# Designing a minibinder for DNA-3-methyladenine glycosylase II

A leucine on a surface loop marks this site on the target, DNA-3-methyladenine glycosylase II from Klebsiella pneumoniae. It shares the site with a tyrosine and several lysines and arginines.

Target sequence: MVSLAQARPGLRLPGALDAFEQAVRAVLGQLVSVAMAARLTAKVAAGWGEPLAEAPGSVLFPTPEALSRADPQALKALGMPLRRAEALIHLARAALSGELPLTAPADIDAGLRQLQTLPGIGRWTANYFALRGWQAKDIFLPDDYLIKQRFPGMTPAAIARYDRRWQPMRSYALLHIWYTDDWAPAAE

Starting 64-residue binder: MFEEILNILKNLYDKDRGAFQELKDALYDEAADLDSEDEEEFEKKYFFYRLSERLEAYIDKKGQ

All structures and outcomes here are computed predictions, untested by experiment. Substitutions are made in the binder, and each mutant is compared with the baseline, the best design so far.

## Mutant 1

Is Glu43Asp/Tyr49Met a predicted improvement or regression in binding?

Result: A regression. In the baseline's helix 3, Glu43 forms a salt bridge with target Lys148, while Tyr49 lies against target Leu31, Val32, Ser33 and Tyr145. The mutant cannot be placed reliably, so its contacts are unknown.

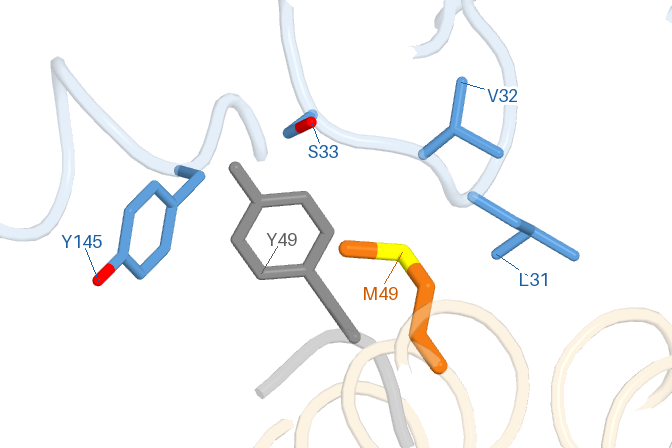
Tyr49Met (old side chain gray, new orange) with target Leu31, Val32, Ser33 and Tyr145 (blue). Dashes in these pictures mark polar contacts in a single prediction; the text follows the consensus of the predictions, so the two can differ.

## Mutant 2

Does Ser36Arg/Glu37Tyr raise predicted binding?

Result: No, it lowers it. In the baseline's loop, Ser36 hydrogen-bonds to target Asp143 and Glu37 pairs with target Arg123. The mutant's pose is uncertain, but a more positive loop may sit poorly beside that arginine.

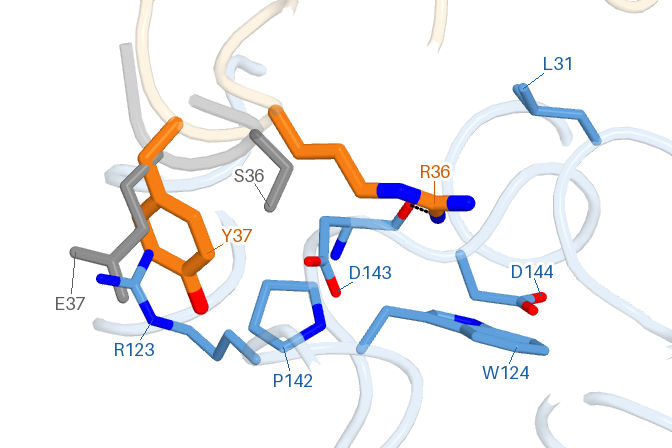
Ser36Arg/Glu37Tyr with target Arg123, Trp124 and Asp143.

## Mutant 3

Is Lys24Arg/Tyr28Met expected to increase affinity?

Result: Yes, greatly, and this becomes the baseline. In helix 2, Lys24 has no steady partner, whereas Arg24 grazes target Gly79. Met28 keeps tyrosine's contacts with target Leu31, Pro81 and Arg84 but loses the hydrogen bond to Arg84. Binder Ala31 now meets target Leu31, and binder Glu56 hydrogen-bonds to the target's Ser33 backbone. Flexible methionine may let the helices settle, though neither substitution is tested alone.

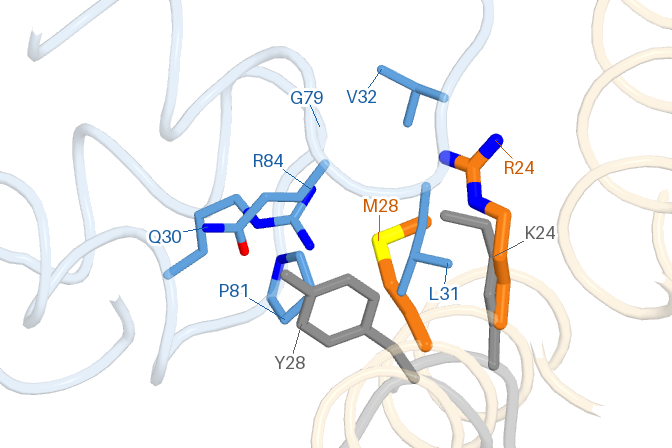
Lys24Arg/Tyr28Met with target Leu31, Gly79, Pro81 and Arg84.

## Mutant 4

Does Arg24Glu/Glu37Asp improve or worsen modelled binding?

Result: It worsens it greatly. Glu24 loses the light contact with target Gly79, while Asp37 still pairs with target Arg123 but no longer rests against it. The shorter acid may shift the loop, since binder Ser36 loses its hydrogen bond to target Asp143.

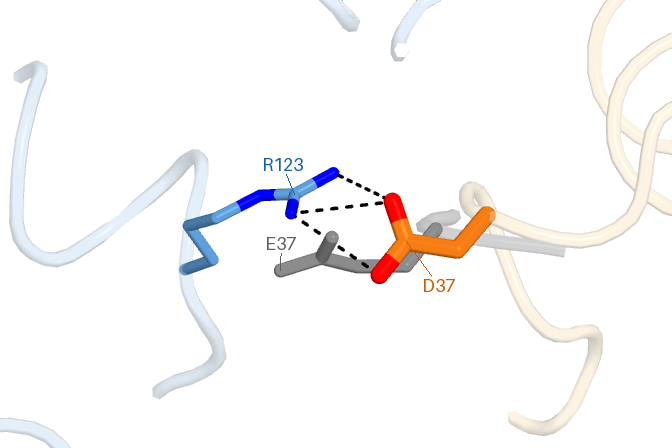
Glu37Asp with target Arg123.

## Mutant 5

Does Glu22His/Tyr49Phe strengthen predicted binding?

Result: No, it weakens it sharply. His22, in helix 2, loses the baseline's salt bridge from Glu22 to target Lys76. Phe49 keeps tyrosine's partners, which points toward the lost charge, though the missing hydroxyl could also matter.

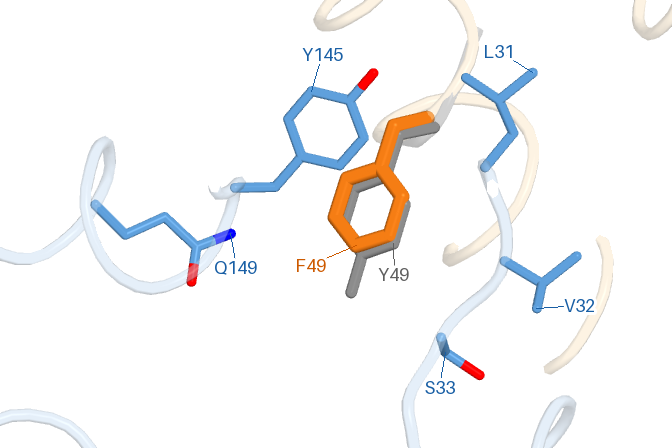
Tyr49Phe with target Leu31, Val32, Ser33 and Tyr145.

## Mutant 6

Is higher affinity expected from Glu22Ile/Tyr49His?

Result: No, a decrease is expected. Ile22 cannot form the salt bridge to target Lys76. The smaller His49 keeps target Val32 and Tyr145 but leaves Leu31 and Ser33. A new hydrogen bond from binder Ser52 to the target's Leu31 backbone apparently fails to compensate.

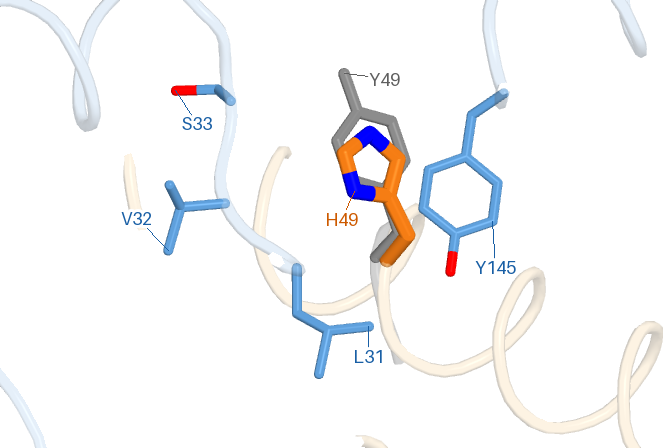
Tyr49His with target Leu31, Val32, Ser33 and Tyr145.

## Mutant 7

For predicted binding, is Tyr49His/Glu53Leu an improvement or a regression?

Result: An improvement, and the new baseline. In helix 3, Glu53 lacks a steady partner, whereas Leu53 covers target Val32, Ser33 and Tyr145. His49 touches target Leu31 and Tyr145. Binder Lys45 and Ser52 engage target Leu31 as binder Met28 and Ala31 release it. Mutant 6 also carries His49, so the difference probably comes from adding nonpolar Leu53, keeping Glu22, or both.

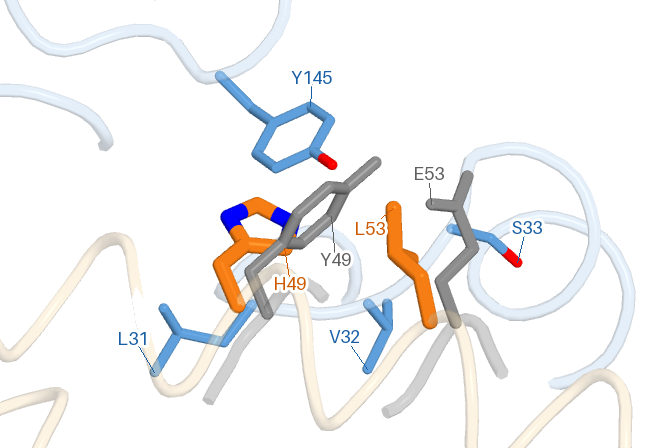
Tyr49His/Glu53Leu with target Leu31, Val32, Ser33 and Tyr145.

## Mutant 8

Does Arg24Met/Tyr46Trp raise computed binding?

Result: No, it falls steeply. Met24 loses arginine's glancing contacts with target Val32, Gly79 and Pro81, and binder Glu22 parts from target Lys76. In helix 3, Trp46 keeps target Tyr145 and Lys148 and adds Gln149. The helix 2 losses may outweigh that addition.

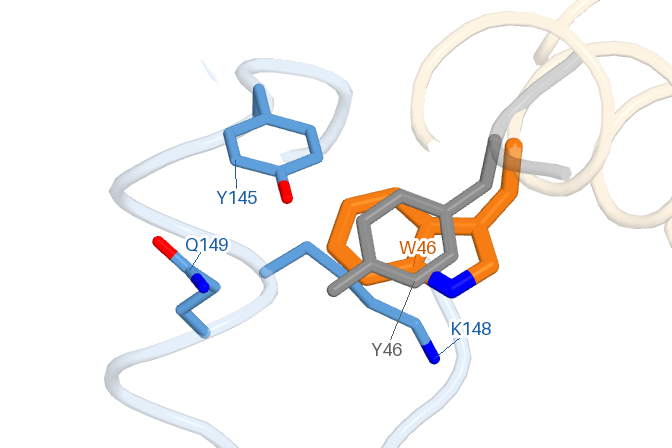
Tyr46Trp with target Tyr145, Lys148 and Gln149.

## Mutant 9

Is Glu39Asp/Lys45Asp expected to increase affinity?

Result: No, a large decrease is expected. In helix 3, Asp39 still meets target Thr155, but Asp45 only skims target Leu31, which binder Phe48 also releases. Aspartate probably lacks the hydrocarbon length that lets lysine cover a leucine.

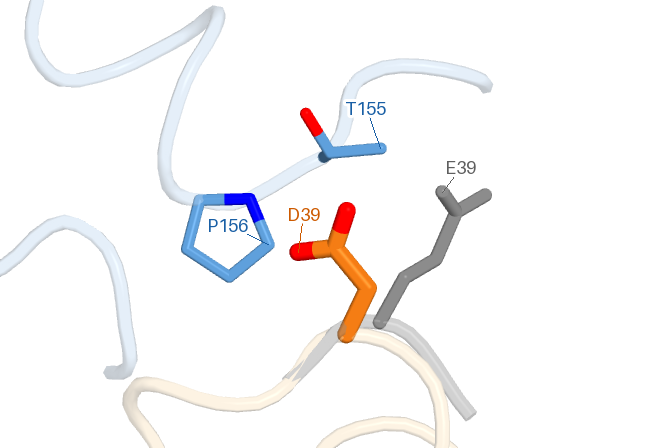
Glu39Asp with target Thr155 and Pro156.

## Mutant 10

Is Arg24Gln/Glu56Tyr a gain or a loss for modelled binding?

Result: A large loss. Baseline Glu56, in helix 3, touches target Met36 and hydrogen-bonds to the side chain and backbone of target Ser33. No dependable pose emerges for the mutant. Bulky tyrosine may disrupt those bonds, and losing binder Arg24 may contribute.

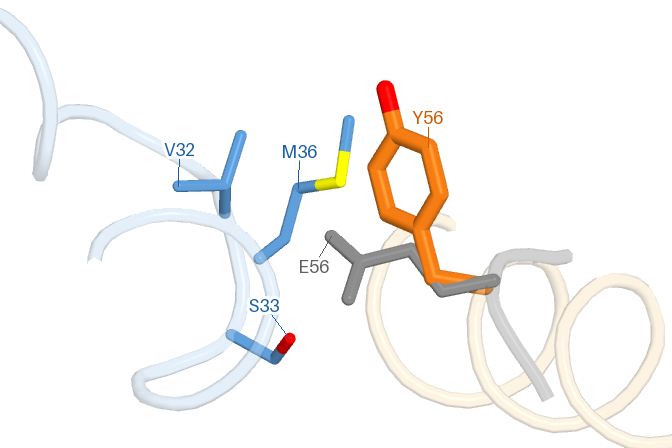
Glu56Tyr with target Val32, Ser33 and Met36.

## Mutant 11

Does Met28Tyr/His49Tyr raise predicted binding?

Result: No, it lowers it greatly. Baseline Met28 rests on target Pro81 and Arg84, and His49 on target Leu31 and Tyr145. With both starting tyrosines restored, placement is uncertain. They may crowd an interface that now includes binder Leu53.

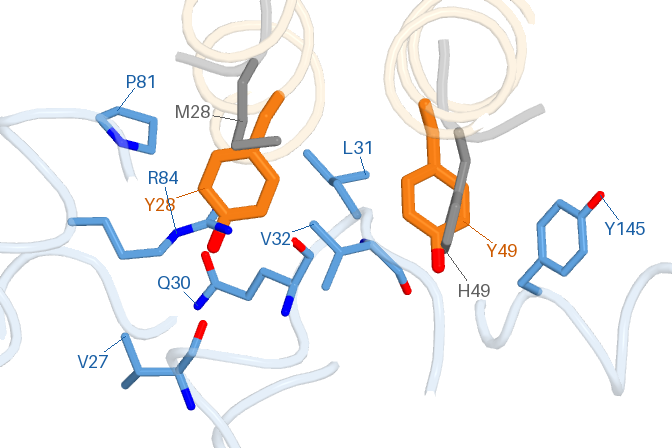
Met28Tyr/His49Tyr, laid onto the baseline's pose, with target Leu31, Pro81, Arg84 and Tyr145.

## Mutant 12

Is Met28Ile/Glu37Gln expected to bind more tightly?

Result: No, much weaker binding is expected. Branched Ile28 keeps target Pro81 but loses Arg84. Neutral Gln37 trades the salt bridge with target Arg123 for a hydrogen bond. Reduced reach and lost charge could each contribute.

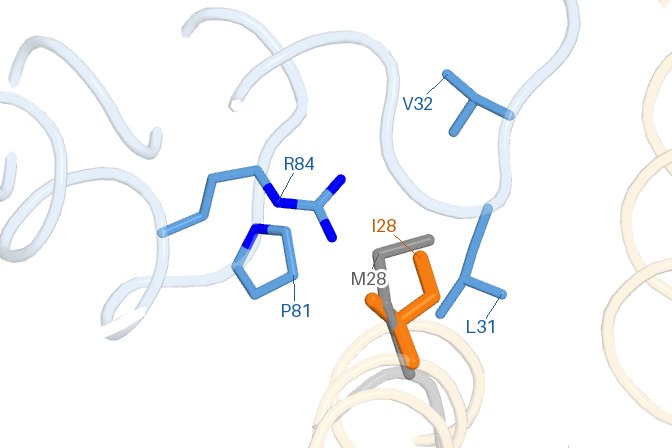
Met28Ile with target Leu31, Val32, Pro81 and Arg84.

## Mutant 13

Is Ala32Glu/Glu56Asp a predicted improvement or regression?

Result: A regression. In helix 2, Ala32 brushes target Leu31, and Glu32 adds only faint contacts with target Gln30, Arg84 and Gly120. Asp56 preserves glutamate's interactions with target Ser33 and Met36. The contacts do not explain the decline.

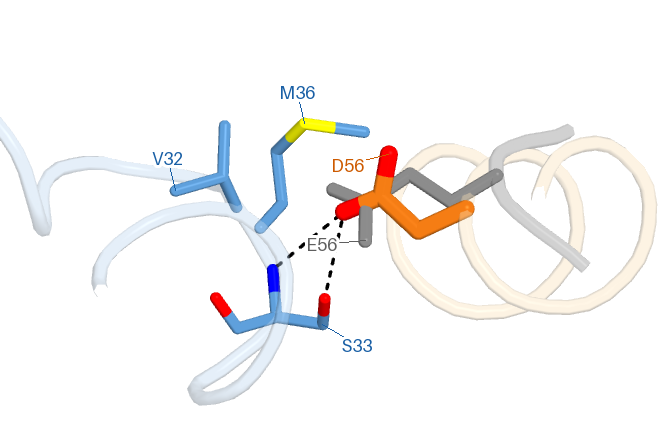
Glu56Asp with target Val32, Ser33 and Met36.

## Mutant 14

Does Arg50Val/Leu53Arg strengthen modelled binding?

Result: No, it weakens it greatly. In helix 3, Val50 touches target Tyr145 as arginine does. Arg53 keeps target Ser33 and Tyr145 but loses Val32, and binder Met28 leaves target Arg84. A charge at position 53 probably suits this largely nonpolar patch poorly.

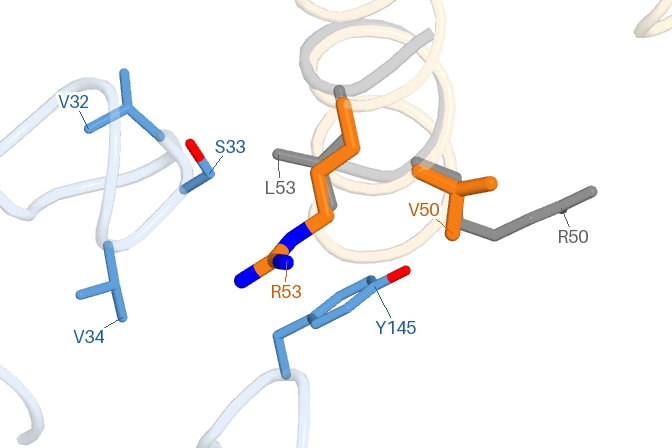
Arg50Val/Leu53Arg with target Val32, Ser33 and Tyr145.

## Mutant 15

Is an affinity increase expected from Arg24Lys/Glu56Asp?

Result: No, a decrease is expected. Lys24 grazes target Val32 but loses Gly79 and Pro81, and binder Met28 leaves target Arg84. Asp56 again keeps its partners. Positive charge alone may not replace arginine's broad tip, though aspartate could share the blame.

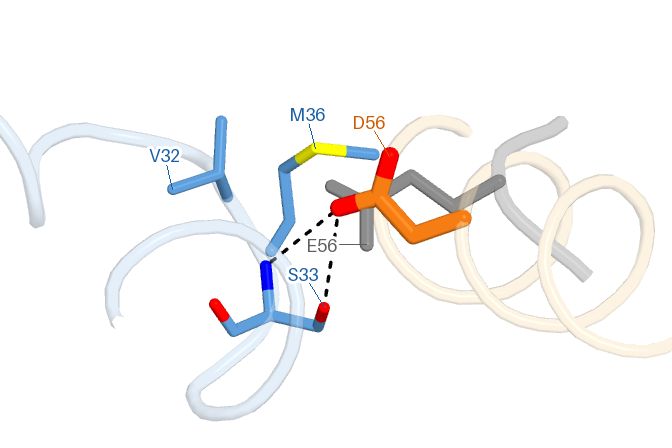
Glu56Asp with target Val32, Ser33 and Met36.

## Mutant 16

Does Lys45Tyr/His49Gln improve or worsen predicted binding?

Result: It worsens it sharply. Both positions still touch target Leu31, and Gln49 retains target Tyr145. However, binder Glu22, Met28 and Phe48 lose target Lys76, Arg84 and Leu31 respectively, suggesting a shift across the interface.

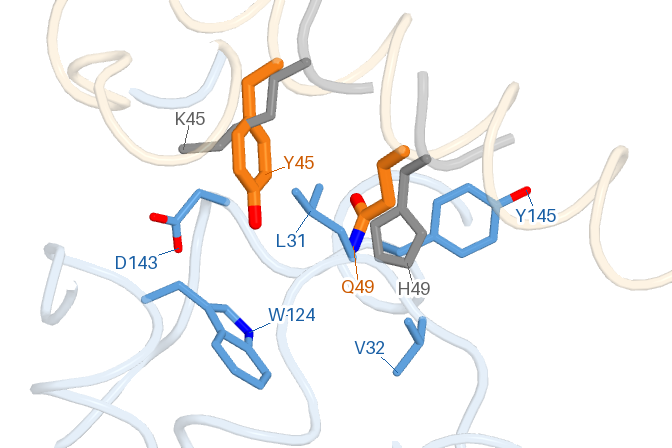
Lys45Tyr/His49Gln with target Leu31, Val32 and Tyr145.

## Mutant 17

Does Lys45Glu/Arg50Ile raise computed binding?

Result: No, it drops steeply. Ile50 keeps target Tyr145, but Glu45 scarcely reaches target Leu31. Binder Met28 and Leu53 lose target Arg84 and Val32 respectively. As in mutant 9, an acid at position 45 seems a poor cover for leucine.

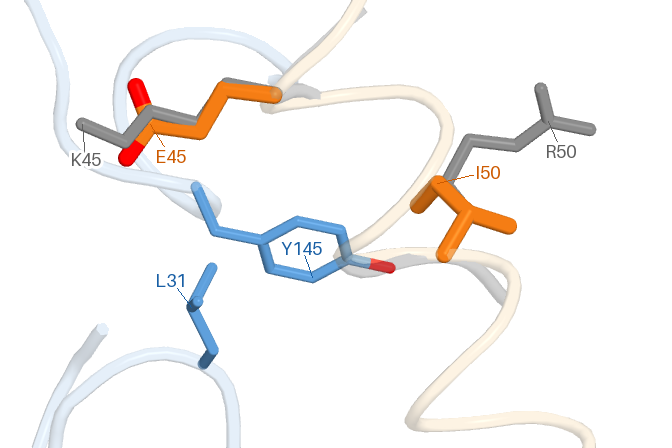
Lys45Glu/Arg50Ile with target Leu31 and Tyr145.

## What the target wants

Mutant 7 is the best design, carrying Lys24Arg/Tyr28Met/Tyr49His/Glu53Leu, and is predicted to bind far better than the start.

Final sequence: MFEEILNILKNLYDKDRGAFQELRDALMDEAADLDSEDEEEFEKKYFFHRLSLRLEAYIDKKGQ

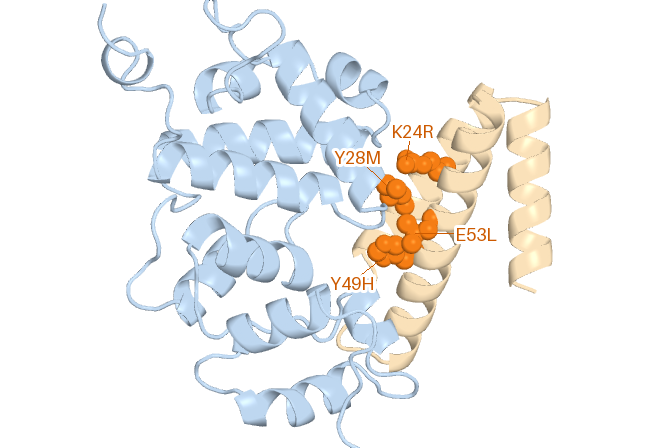
The final complex, target pale blue and binder pale orange, with side chains that differ from the start as orange spheres.

The predictions favor covering target Leu31, Val32 and Tyr145 with binder helix 3: nonpolar Leu53 beside compact His49, supported by aromatic Tyr46 and Phe48 and long Lys45 and Arg50. On helix 2, they favor Arg24 together with flexible Met28, which lies against target Pro81 and Arg84.

Around this patch, the favored design meets positive charges with acids. Binder Glu22 and Asp25 pair with target Lys76, while binder Asp33, Glu37, Glu43 and Asp60 pair with target Arg83, Arg123, Lys148 and Arg39 respectively. Binder Ser36, Ser52 and Glu56 supply hydrogen bonds.

The predictions disfavor neutralizing binder Glu22 or Glu37, shortening interface glutamates, replacing Arg24, and placing an acid at position 45 or a charge at 53. Because the substitutions come in pairs, each single-position preference remains an inference.